Mutating a nanobody against a class IV aminotransferase

The target is a class IV aminotransferase from Gammaproteobacteria, possibly a single domain of the enzyme. The site of interest combines strands and loops with neighbouring helices, offering aromatic side chains, backbone groups and several acidic residues.

Target sequence: MPNNNIIDERNSNIQIYINGSFYLRDDAKISVFDSGFLLGDGIWEGIRLVKNEWLFIDEHIDRLIEGCLAVDITLDLSRDEIKEAILETQKINNMTDSAHARVMITRGDKIKPFQQPSLSTSGINFIIIMEHSSESPNLNGIKLVTVPQVRGLPMSQDPKLNSHSKLNCIIACIQANKAGGDEALMLDHMDL

Starting nanobody (VHH): QVQLVESGGGLVQAGGSLRLSCAASRSLFRFSIIGWYRQAPGKQRELVADIDPGGSTNYADSVKGRFTIARDNAKNTAYLQMNSLKPEDTAVYYCNARGQYPGSLALWGQGTQVTVSS

Modelled complex:
Amino acid sequence: MPNNNIIDERNSNIQIYINGSFYLRDDAKISVFDSGFLLGDGIWEGIRLVKNEWLFIDEHIDRLIEGCLAVDITLDLSRDEIKEAILETQKINNMTDSAHARVMITRGDKIKPFQQPSLSTSGINFIIIMEHSSESPNLNGIKLVTVPQVRGLPMSQDPKLNSHSKLNCIIACIQANKAGGDEALMLDHMDL
Amino acid sequence: QVQLVESGGGLVQAGGSLRLSCAASRSLFRFSIIGWYRQAPGKQRELVADIDPGGSTNYADSVKGRFTIARDNAKNTAYLQMNSLKPEDTAVYYCNARGQYPGSLALWGQGTQVTVSS
Repeated sequence: MPNNNIIDERNSNIQIYINGSFYLRDDAKISVFDSGFLLGDGIWEGIRLVKNEWLFIDEHIDRLIEGCLAVDITLDLSRDEIKEAILETQKINNMTDSAHARVMITRGDKIKPFQQPSLSTSGINFIIIMEHSSESPNLNGIKLVTVPQVRGLPMSQDPKLNSHSKLNCIIACIQANKAGGDEALMLDHMDL
Repeated sequence: QVQLVESGGGLVQAGGSLRLSCAASRSLFRFSIIGWYRQAPGKQRELVADIDPGGSTNYADSVKGRFTIARDNAKNTAYLQMNSLKPEDTAVYYCNARGQYPGSLALWGQGTQVTVSS
């Protein structure tokens, strides 16, 4: 099966933004008490850079903020501060063409490893990982497979909420790979 | 690159005072530990004072009681008030910003000269 993961060696030396500061890739760490790590208690966005333009950046930032509000994560960040952080991370990494940014906000570090949101007392963790994209086309195409894994019910957890709780999607990807596919086609509960 | 901007250096007589300023972008400043360092000719750069986002301060022994670091988060600016200046305080003073976690990459200003005449 062809390996569709392309390694861009420029990504070995990227600088990762954490809470106002930059870290080399190998030094970028968070506490094990971070609620995002403990519980998937965070919101994220993926934003693409194409020809020095962040595609739909304002809409992505709005959705990030809306996601945080939906789970009662109190932001002490404005829209402009989030956008500035993305642009500063782009500049320090010298990214002018194809890149991808994973922008993450977690509820932050908990004083105890339990689910109550009130146990997060140190403010949010705000993290940006940018990587150069190697834009080699996949000349062999992509094989989709329908998998047994079902999309979550909206009332249990809204699938439009970009939470860190991605295990459902990860299981679908595993099922597609075991079936000899490249990507999963998930059904929702109405298709069953 | 993201930059810090120092100001307020100059020539002053012994016993005098100066106030240094360090300005940064809002996103850098609000989360960062802001530090003042100095380097005299032929010497290693040394920490003078730092202040974390919550306002907790740390001072080198050589400046305790004479220097005060403060931050104004509304103006994204840190200040180093230097009183009772001595000729041995003569150095280039640098501001830096760093994260709270180990291994953060420091961002440095270009420095401002402080000269204390006897």

All structures and effects described here come from computation, not from experiment. Residues are numbered sequentially along each chain, without an antibody numbering scheme. Every mutation is in the binder, and each variant is built on and compared with the reference, the best design so far. The first reference is the starting nanobody, which cannot be placed on the target with confidence.

We begin with S104N in CDR3, where the serine has no reliable contacts to describe. What this variant does to predicted binding is reduce it. Its placement is also uncertain, so no contact explains the loss, and the starting design stays.

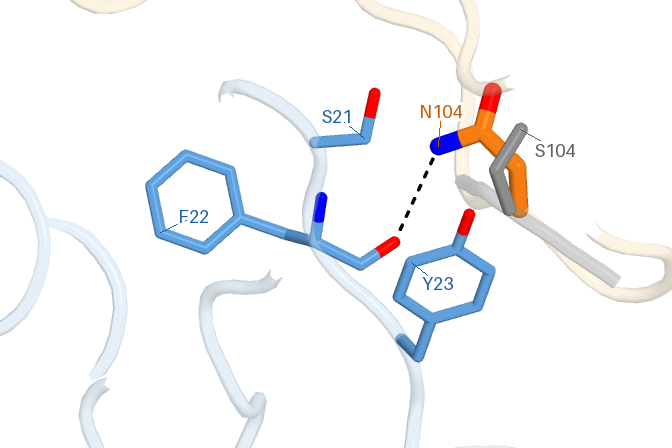
S104N near target S21, F22 and Y23, with the old side chain in gray, the new one in orange and target residues in blue. Here and below, any dashes link polar atoms that lie close in one sampled model; the text goes by what most predictions agree on, which may be fewer bonds.

Q100R and L105I also change CDR3 residues with no known partners. Given both, the binder is predicted to bind better, and this variant becomes the reference. A defined pose appears, in which R100 forms a salt bridge with target D109 and hydrogen bonds to N125 and the S122 backbone. I105 rests against target Q15, F22, Y23 and L24 and pairs backbone to backbone with F22. Arginine's reach and isoleucine's preference for extended backbone may both help, but their contributions are not separated here.

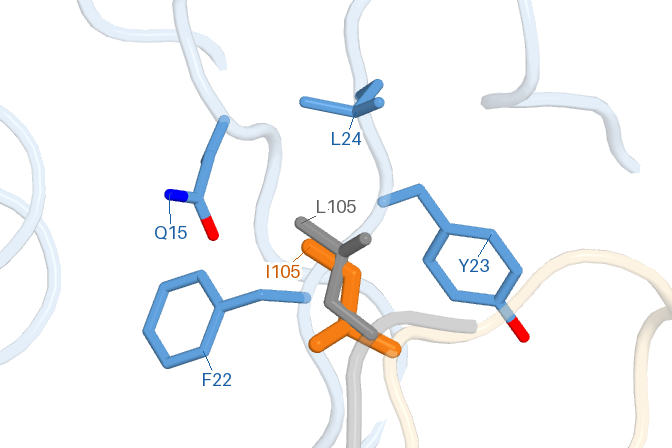
L105I beside target Q15, F22, Y23 and L24.

The binder is next altered by L28G, removing a CDR1 leucine that only grazes target G20. Its predicted grip is tightened greatly, and the mutation is kept. Glycine merely brushes target Y17, N19 and G20, but its neighbours shift. Binder R26 trades a salt bridge with target E81 for a hydrogen bond to the G20 backbone. Binder S27 now lies against target E81 and hydrogen bonds to E84, while binder R30 stops packing on D76 and L77. A small, flexible residue probably lets the loop settle better.

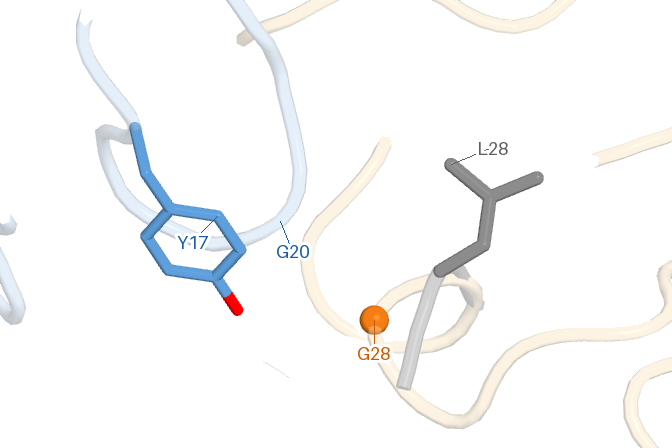
L28G near target Y17 and G20.

R100G deletes the arginine side chain that bonds to target N125 and the S122 backbone. This mutation sharply weakens predicted binding and is dropped. No dependable pose remains, suggesting that the arginine helps hold CDR3 in place, though glycine may also make the loop too mobile.

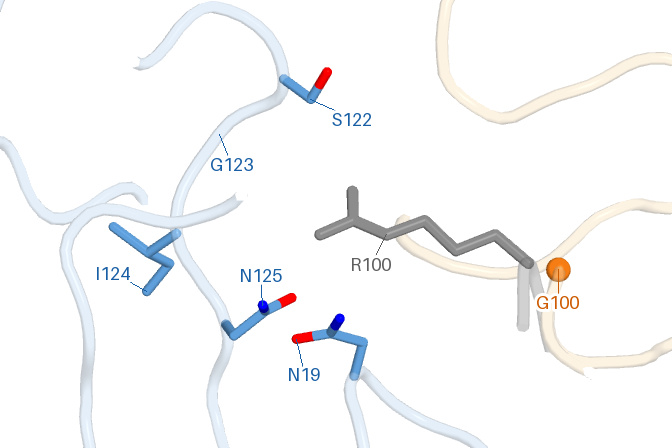
R100G laid onto the earlier design's pose, with target N19, S122, G123, I124 and N125.

F31P replaces a CDR1 ring that lies against target N19 and L77. Predicted affinity is about the same, and the reference is unchanged. Proline keeps the N19 contact but loses L77, so the aromatic packing apparently contributes little.

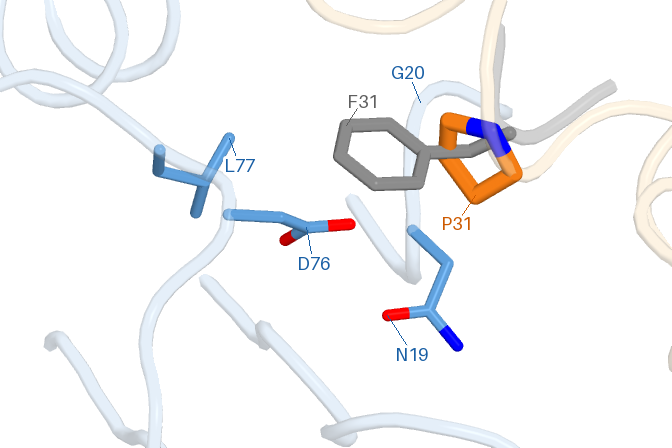
F31P with target N19, G20, D76 and L77.

I105K puts a charged residue where isoleucine meets target Q15, F22, Y23 and L24. The computed effect is a large drop in binding, so isoleucine stays. Lysine retains the F22 backbone bond and both touches and hydrogen bonds to Q15, but the packing on F22, Y23 and L24 disappears. Binder S27 also loses its packing on target E81. A polar bond seems a poor exchange for covering this largely hydrophobic patch.

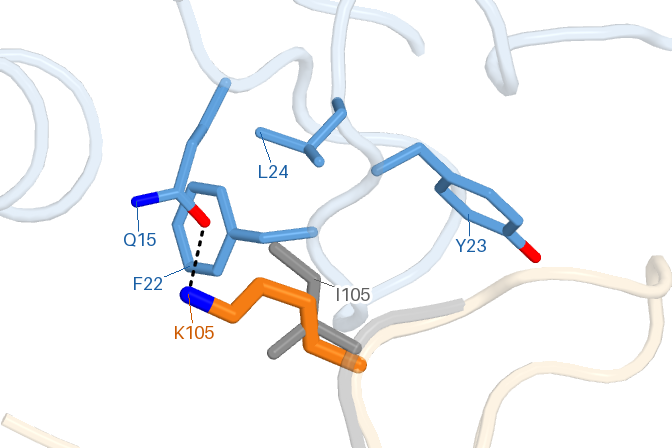
I105K beside target Q15, F22, Y23 and L24.

G99R and G103V add side chains to CDR3. G99 bonds through its backbone to target S21, while G103 barely reaches target Y23 and D27. With this pair, the binder is predicted to bind far worse, and neither is kept. The pose becomes uncertain. Crowding or lost flexibility could be responsible, at either position.

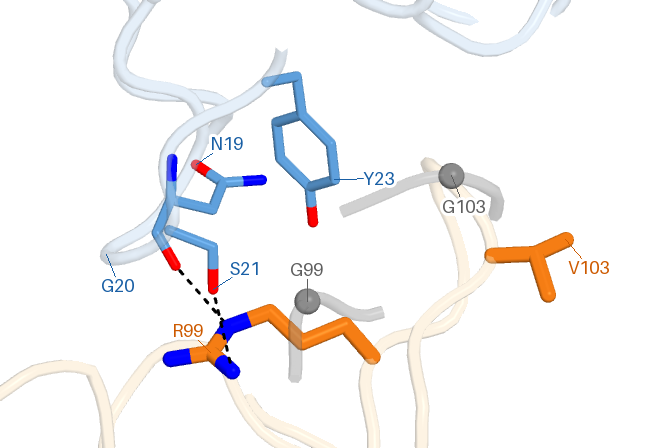
G99R and G103V near target N19, G20, S21 and Y23.

G99F alone changes the glycine bonded to target S21. The modelled grip is loosened considerably, and glycine stays. Phenylalanine packs on target N19, G20 and S21, and binder F31, R100 and Y101 gain contacts. However, the backbone bond at 99 goes, as do the hydrogen bonds from binder R26 to target G20 and from binder S27 to E84. The ring probably forces both loops to adjust, at a cost the added contacts cannot repay.

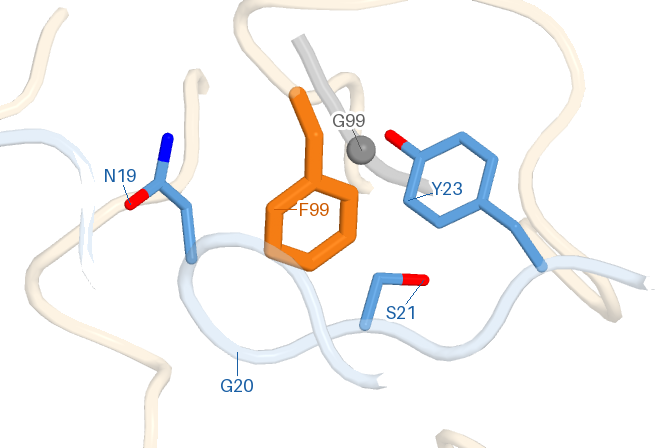
G99F against target N19, G20, S21 and Y23.

P102L and S104W enlarge a proline that skims target Y23 and D27 and a serine that rests on Y23. Together they greatly weaken predicted binding and are set aside. Without a trustworthy pose, we cannot tell whether added bulk or the loss of proline's rigidity is to blame.

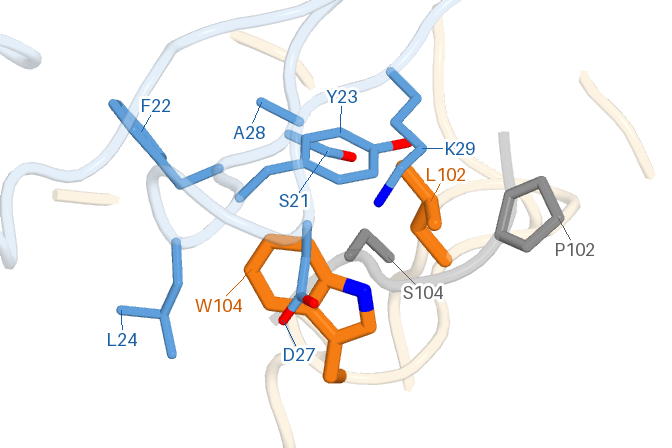
P102L and S104W laid onto the earlier design's pose, with target S21 through L24 and D27 through K29.

R30K and F31R come together in CDR1. R30 forms salt bridges with target D76 and E81 and bonds to the D76 backbone, while F31 lies on N19 and L77. Predicted affinity improves, making this the new reference. K30 keeps the E81 salt bridge and the bond to the D76 backbone. R31 preserves the old ring's packing, takes over the D76 salt bridge and also bonds to that residue's backbone. The pair plausibly works by giving each acid its own positive partner.

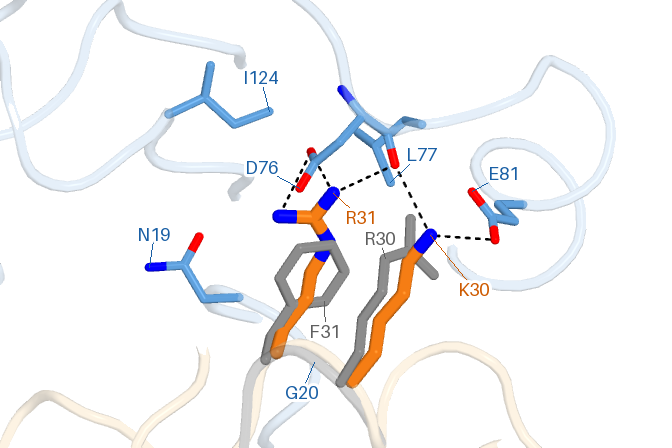
R30K and F31R with target N19, G20, D76, L77, E81 and I124.

R26V and R100Y replace arginines in both loops. R26 bonds to the target G20 backbone and now forms a salt bridge with E88, while R100 bonds to S122 and N125. This variant reduces predicted binding and is not adopted. V26 has no lasting contact, Y100 hardly touches target Y23, and binder S27 loses its hold on E81 and E84. New packing of binder V2 on target E88 apparently cannot offset the lost polar bonds.

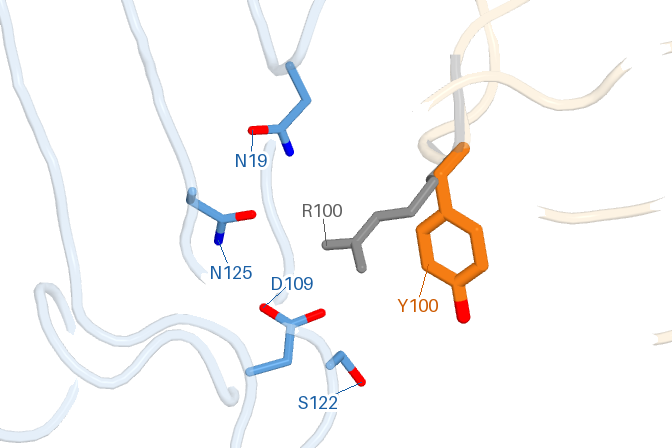
R100Y near target N19, D109, S122 and N125.

Y101R and S104R change a well-connected tyrosine and the serine on target Y23. Y101 nestles among target I18, Y23, I30, S31 and N125, hydrogen bonds to D109 and N125, and bonds through its backbone to Y23. Given these arginines, the binder is expected to bind much worse, so the reference stands. No reliable pose is found. Losing the tyrosine's close fit is a likely cause, although R104 may contribute.

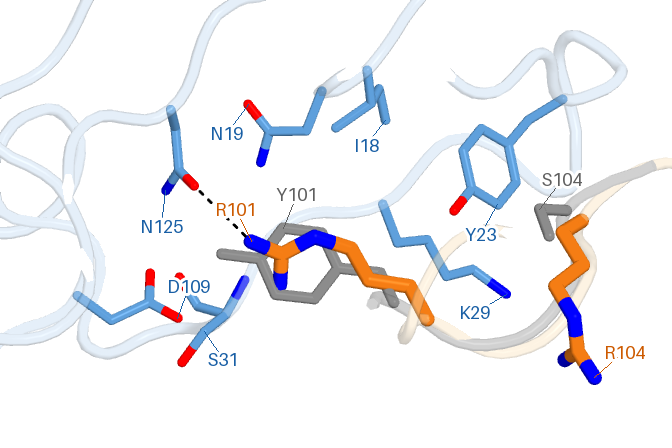
Y101R and S104R with target I18, N19, Y23, K29, S31, D109 and N125.

S32Q lengthens a CDR1 serine that scarcely reaches target N19, G20 and S21. The predicted grip is tightened, and this variant becomes the reference. Glutamine packs on G20 and hydrogen bonds to its backbone and to S21. The longer side chain seems to span a gap that serine could not.

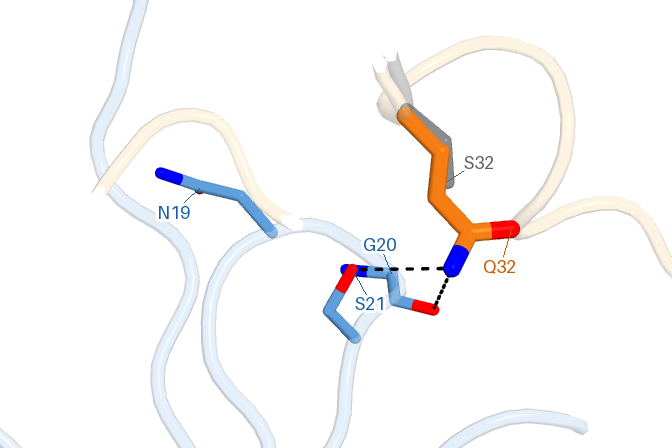
S32Q beside target N19, G20 and S21.

R31V and G99L introduce hydrophobic residues in place of the arginine engaging target N19, D76 and L77 and the glycine bonded to S21. They weaken predicted binding severely and are discarded. The binder can no longer be placed reliably. Valine cannot form the salt bridge and leucine may crowd the target, but the effects are inseparable here.

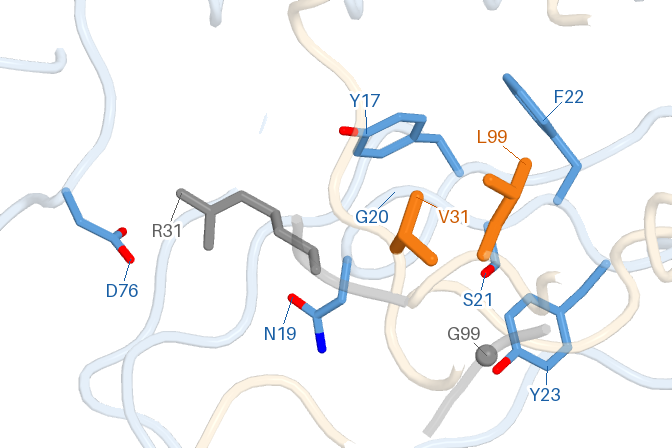
R31V and G99L laid onto the earlier design's pose, with target Y17, N19 through Y23, and D76.

G28Y and R31N alter the glycine brushing target Y17, N19 and G20 and the arginine paired with D76. Predicted affinity is much diminished, and the reference holds. Y28 spreads over target N19, G20, D76, L77 and F126 and hydrogen bonds to D76, but N31 touches only N19. Despite some new packing elsewhere, binder K30 loses its salt bridge to target E81, and binder S27 its backbone bond to E84. Bulk at 28, lost charge at 31, or both may unsettle the loop.

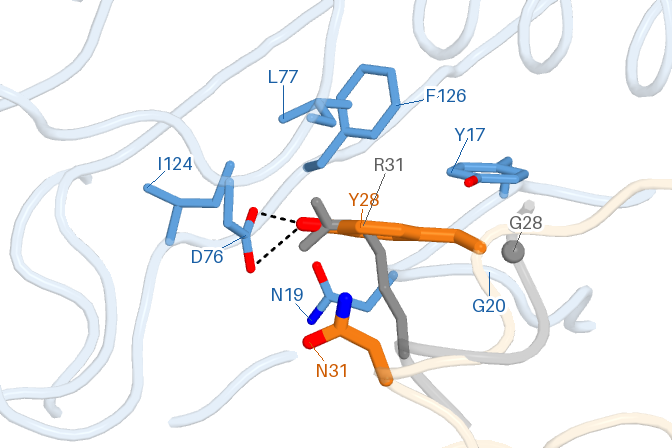
G28Y and R31N with target Y17, N19, G20, D76, L77, I124 and F126.

G99E and Y101F give a side chain to the glycine on target S21 and remove the tyrosine hydroxyl that bonds to D109 and N125. The variant lowers predicted binding steeply and is not kept. E99 retains the backbone bond, packs on target N19, S21 and Y23, and hydrogen bonds to N19. F101 keeps most of the ring's packing but loses the hydroxyl's bonds, while binder R100 exchanges its S122 and N125 bonds for a salt bridge with target D109. Disruption of this polar network may explain the loss, as may placing an acid near an already acidic site.

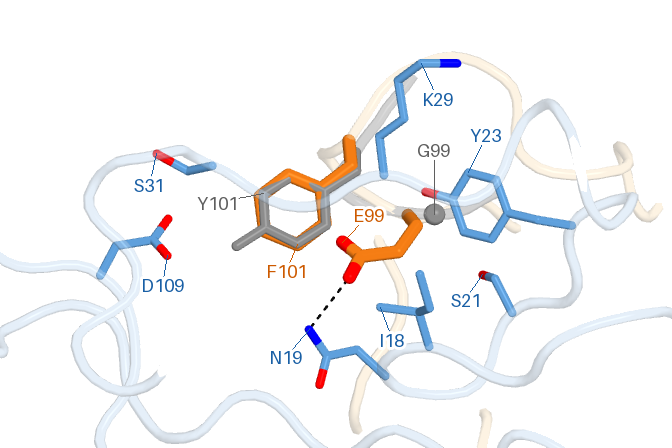
G99E and Y101F with target I18, N19, S21, Y23, K29, S31 and D109.

G99S and S104N modestly enlarge the residues touching target S21 and Y23, respectively. With them, the binder is expected to bind worse, and the reference remains. S99 keeps its backbone bond and both touches and hydrogen bonds to Y23, while N104 packs on S21 and Y23. Binder R100 and I105 gain contacts, but Y101 stops packing on target Y23. The contacts do not clearly explain the result, and S104N was also unfavorable alone, though in an uncertain pose.

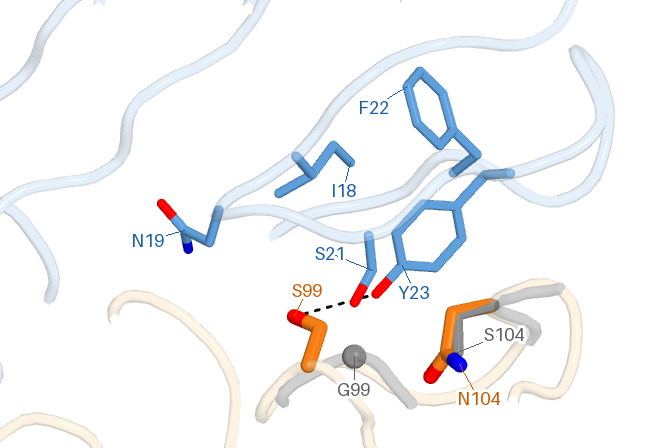
G99S and S104N with target I18, N19, S21, F22 and Y23.

The best design overall is the S32Q variant, which also carries L28G, R30K, F31R, Q100R and L105I. It has a confidently modelled interface and is predicted to bind far better than the starting nanobody.

Final sequence: QVQLVESGGGLVQAGGSLRLSCAASRSGFKRQIIGWYRQAPGKQRELVADIDPGGSTNYADSVKGRFTIARDNAKNTAYLQMNSLKPEDTAVYYCNARGRYPGSIALWGQGTQVTVSS

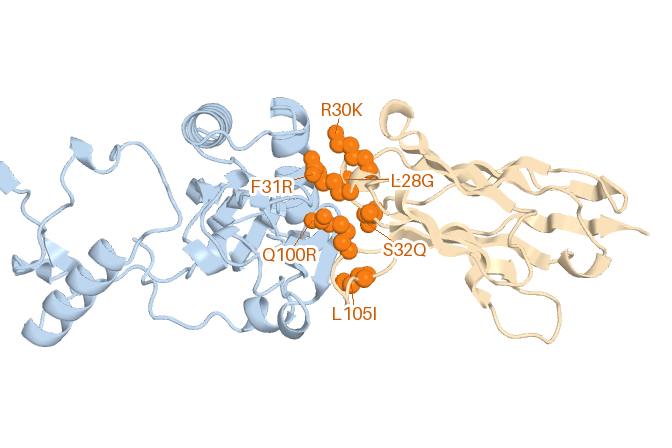
The final complex, with the target in pale blue, the binder in pale orange and side chains that differ from the start as orange spheres.

Against this target, the predictions favor a CDR1 whose positive residues meet the acids: binder R26 at target E88, K30 at E81 and R31 at D76. Binder S27 adds hydrogen bonds to target E84, and the longer polar Q32 reaches G20 and S21. In CDR3, they favor arginine at 100 for target S122 and N125, tyrosine at 101 to pack among I18, Y23 and I30 while bonding to D109 and N125, and hydrophobic isoleucine at 105 against F22 and L24.

They also favor glycine at binder 28 and 99 and a small serine at 104. The changes to avoid are bulk at those positions, charge at 105, and removal of the polar groups at 100 and 101, bearing in mind that several of these were tested only in pairs. Extra contacts are no guarantee of better predicted binding when existing bonds are lost to make room for them.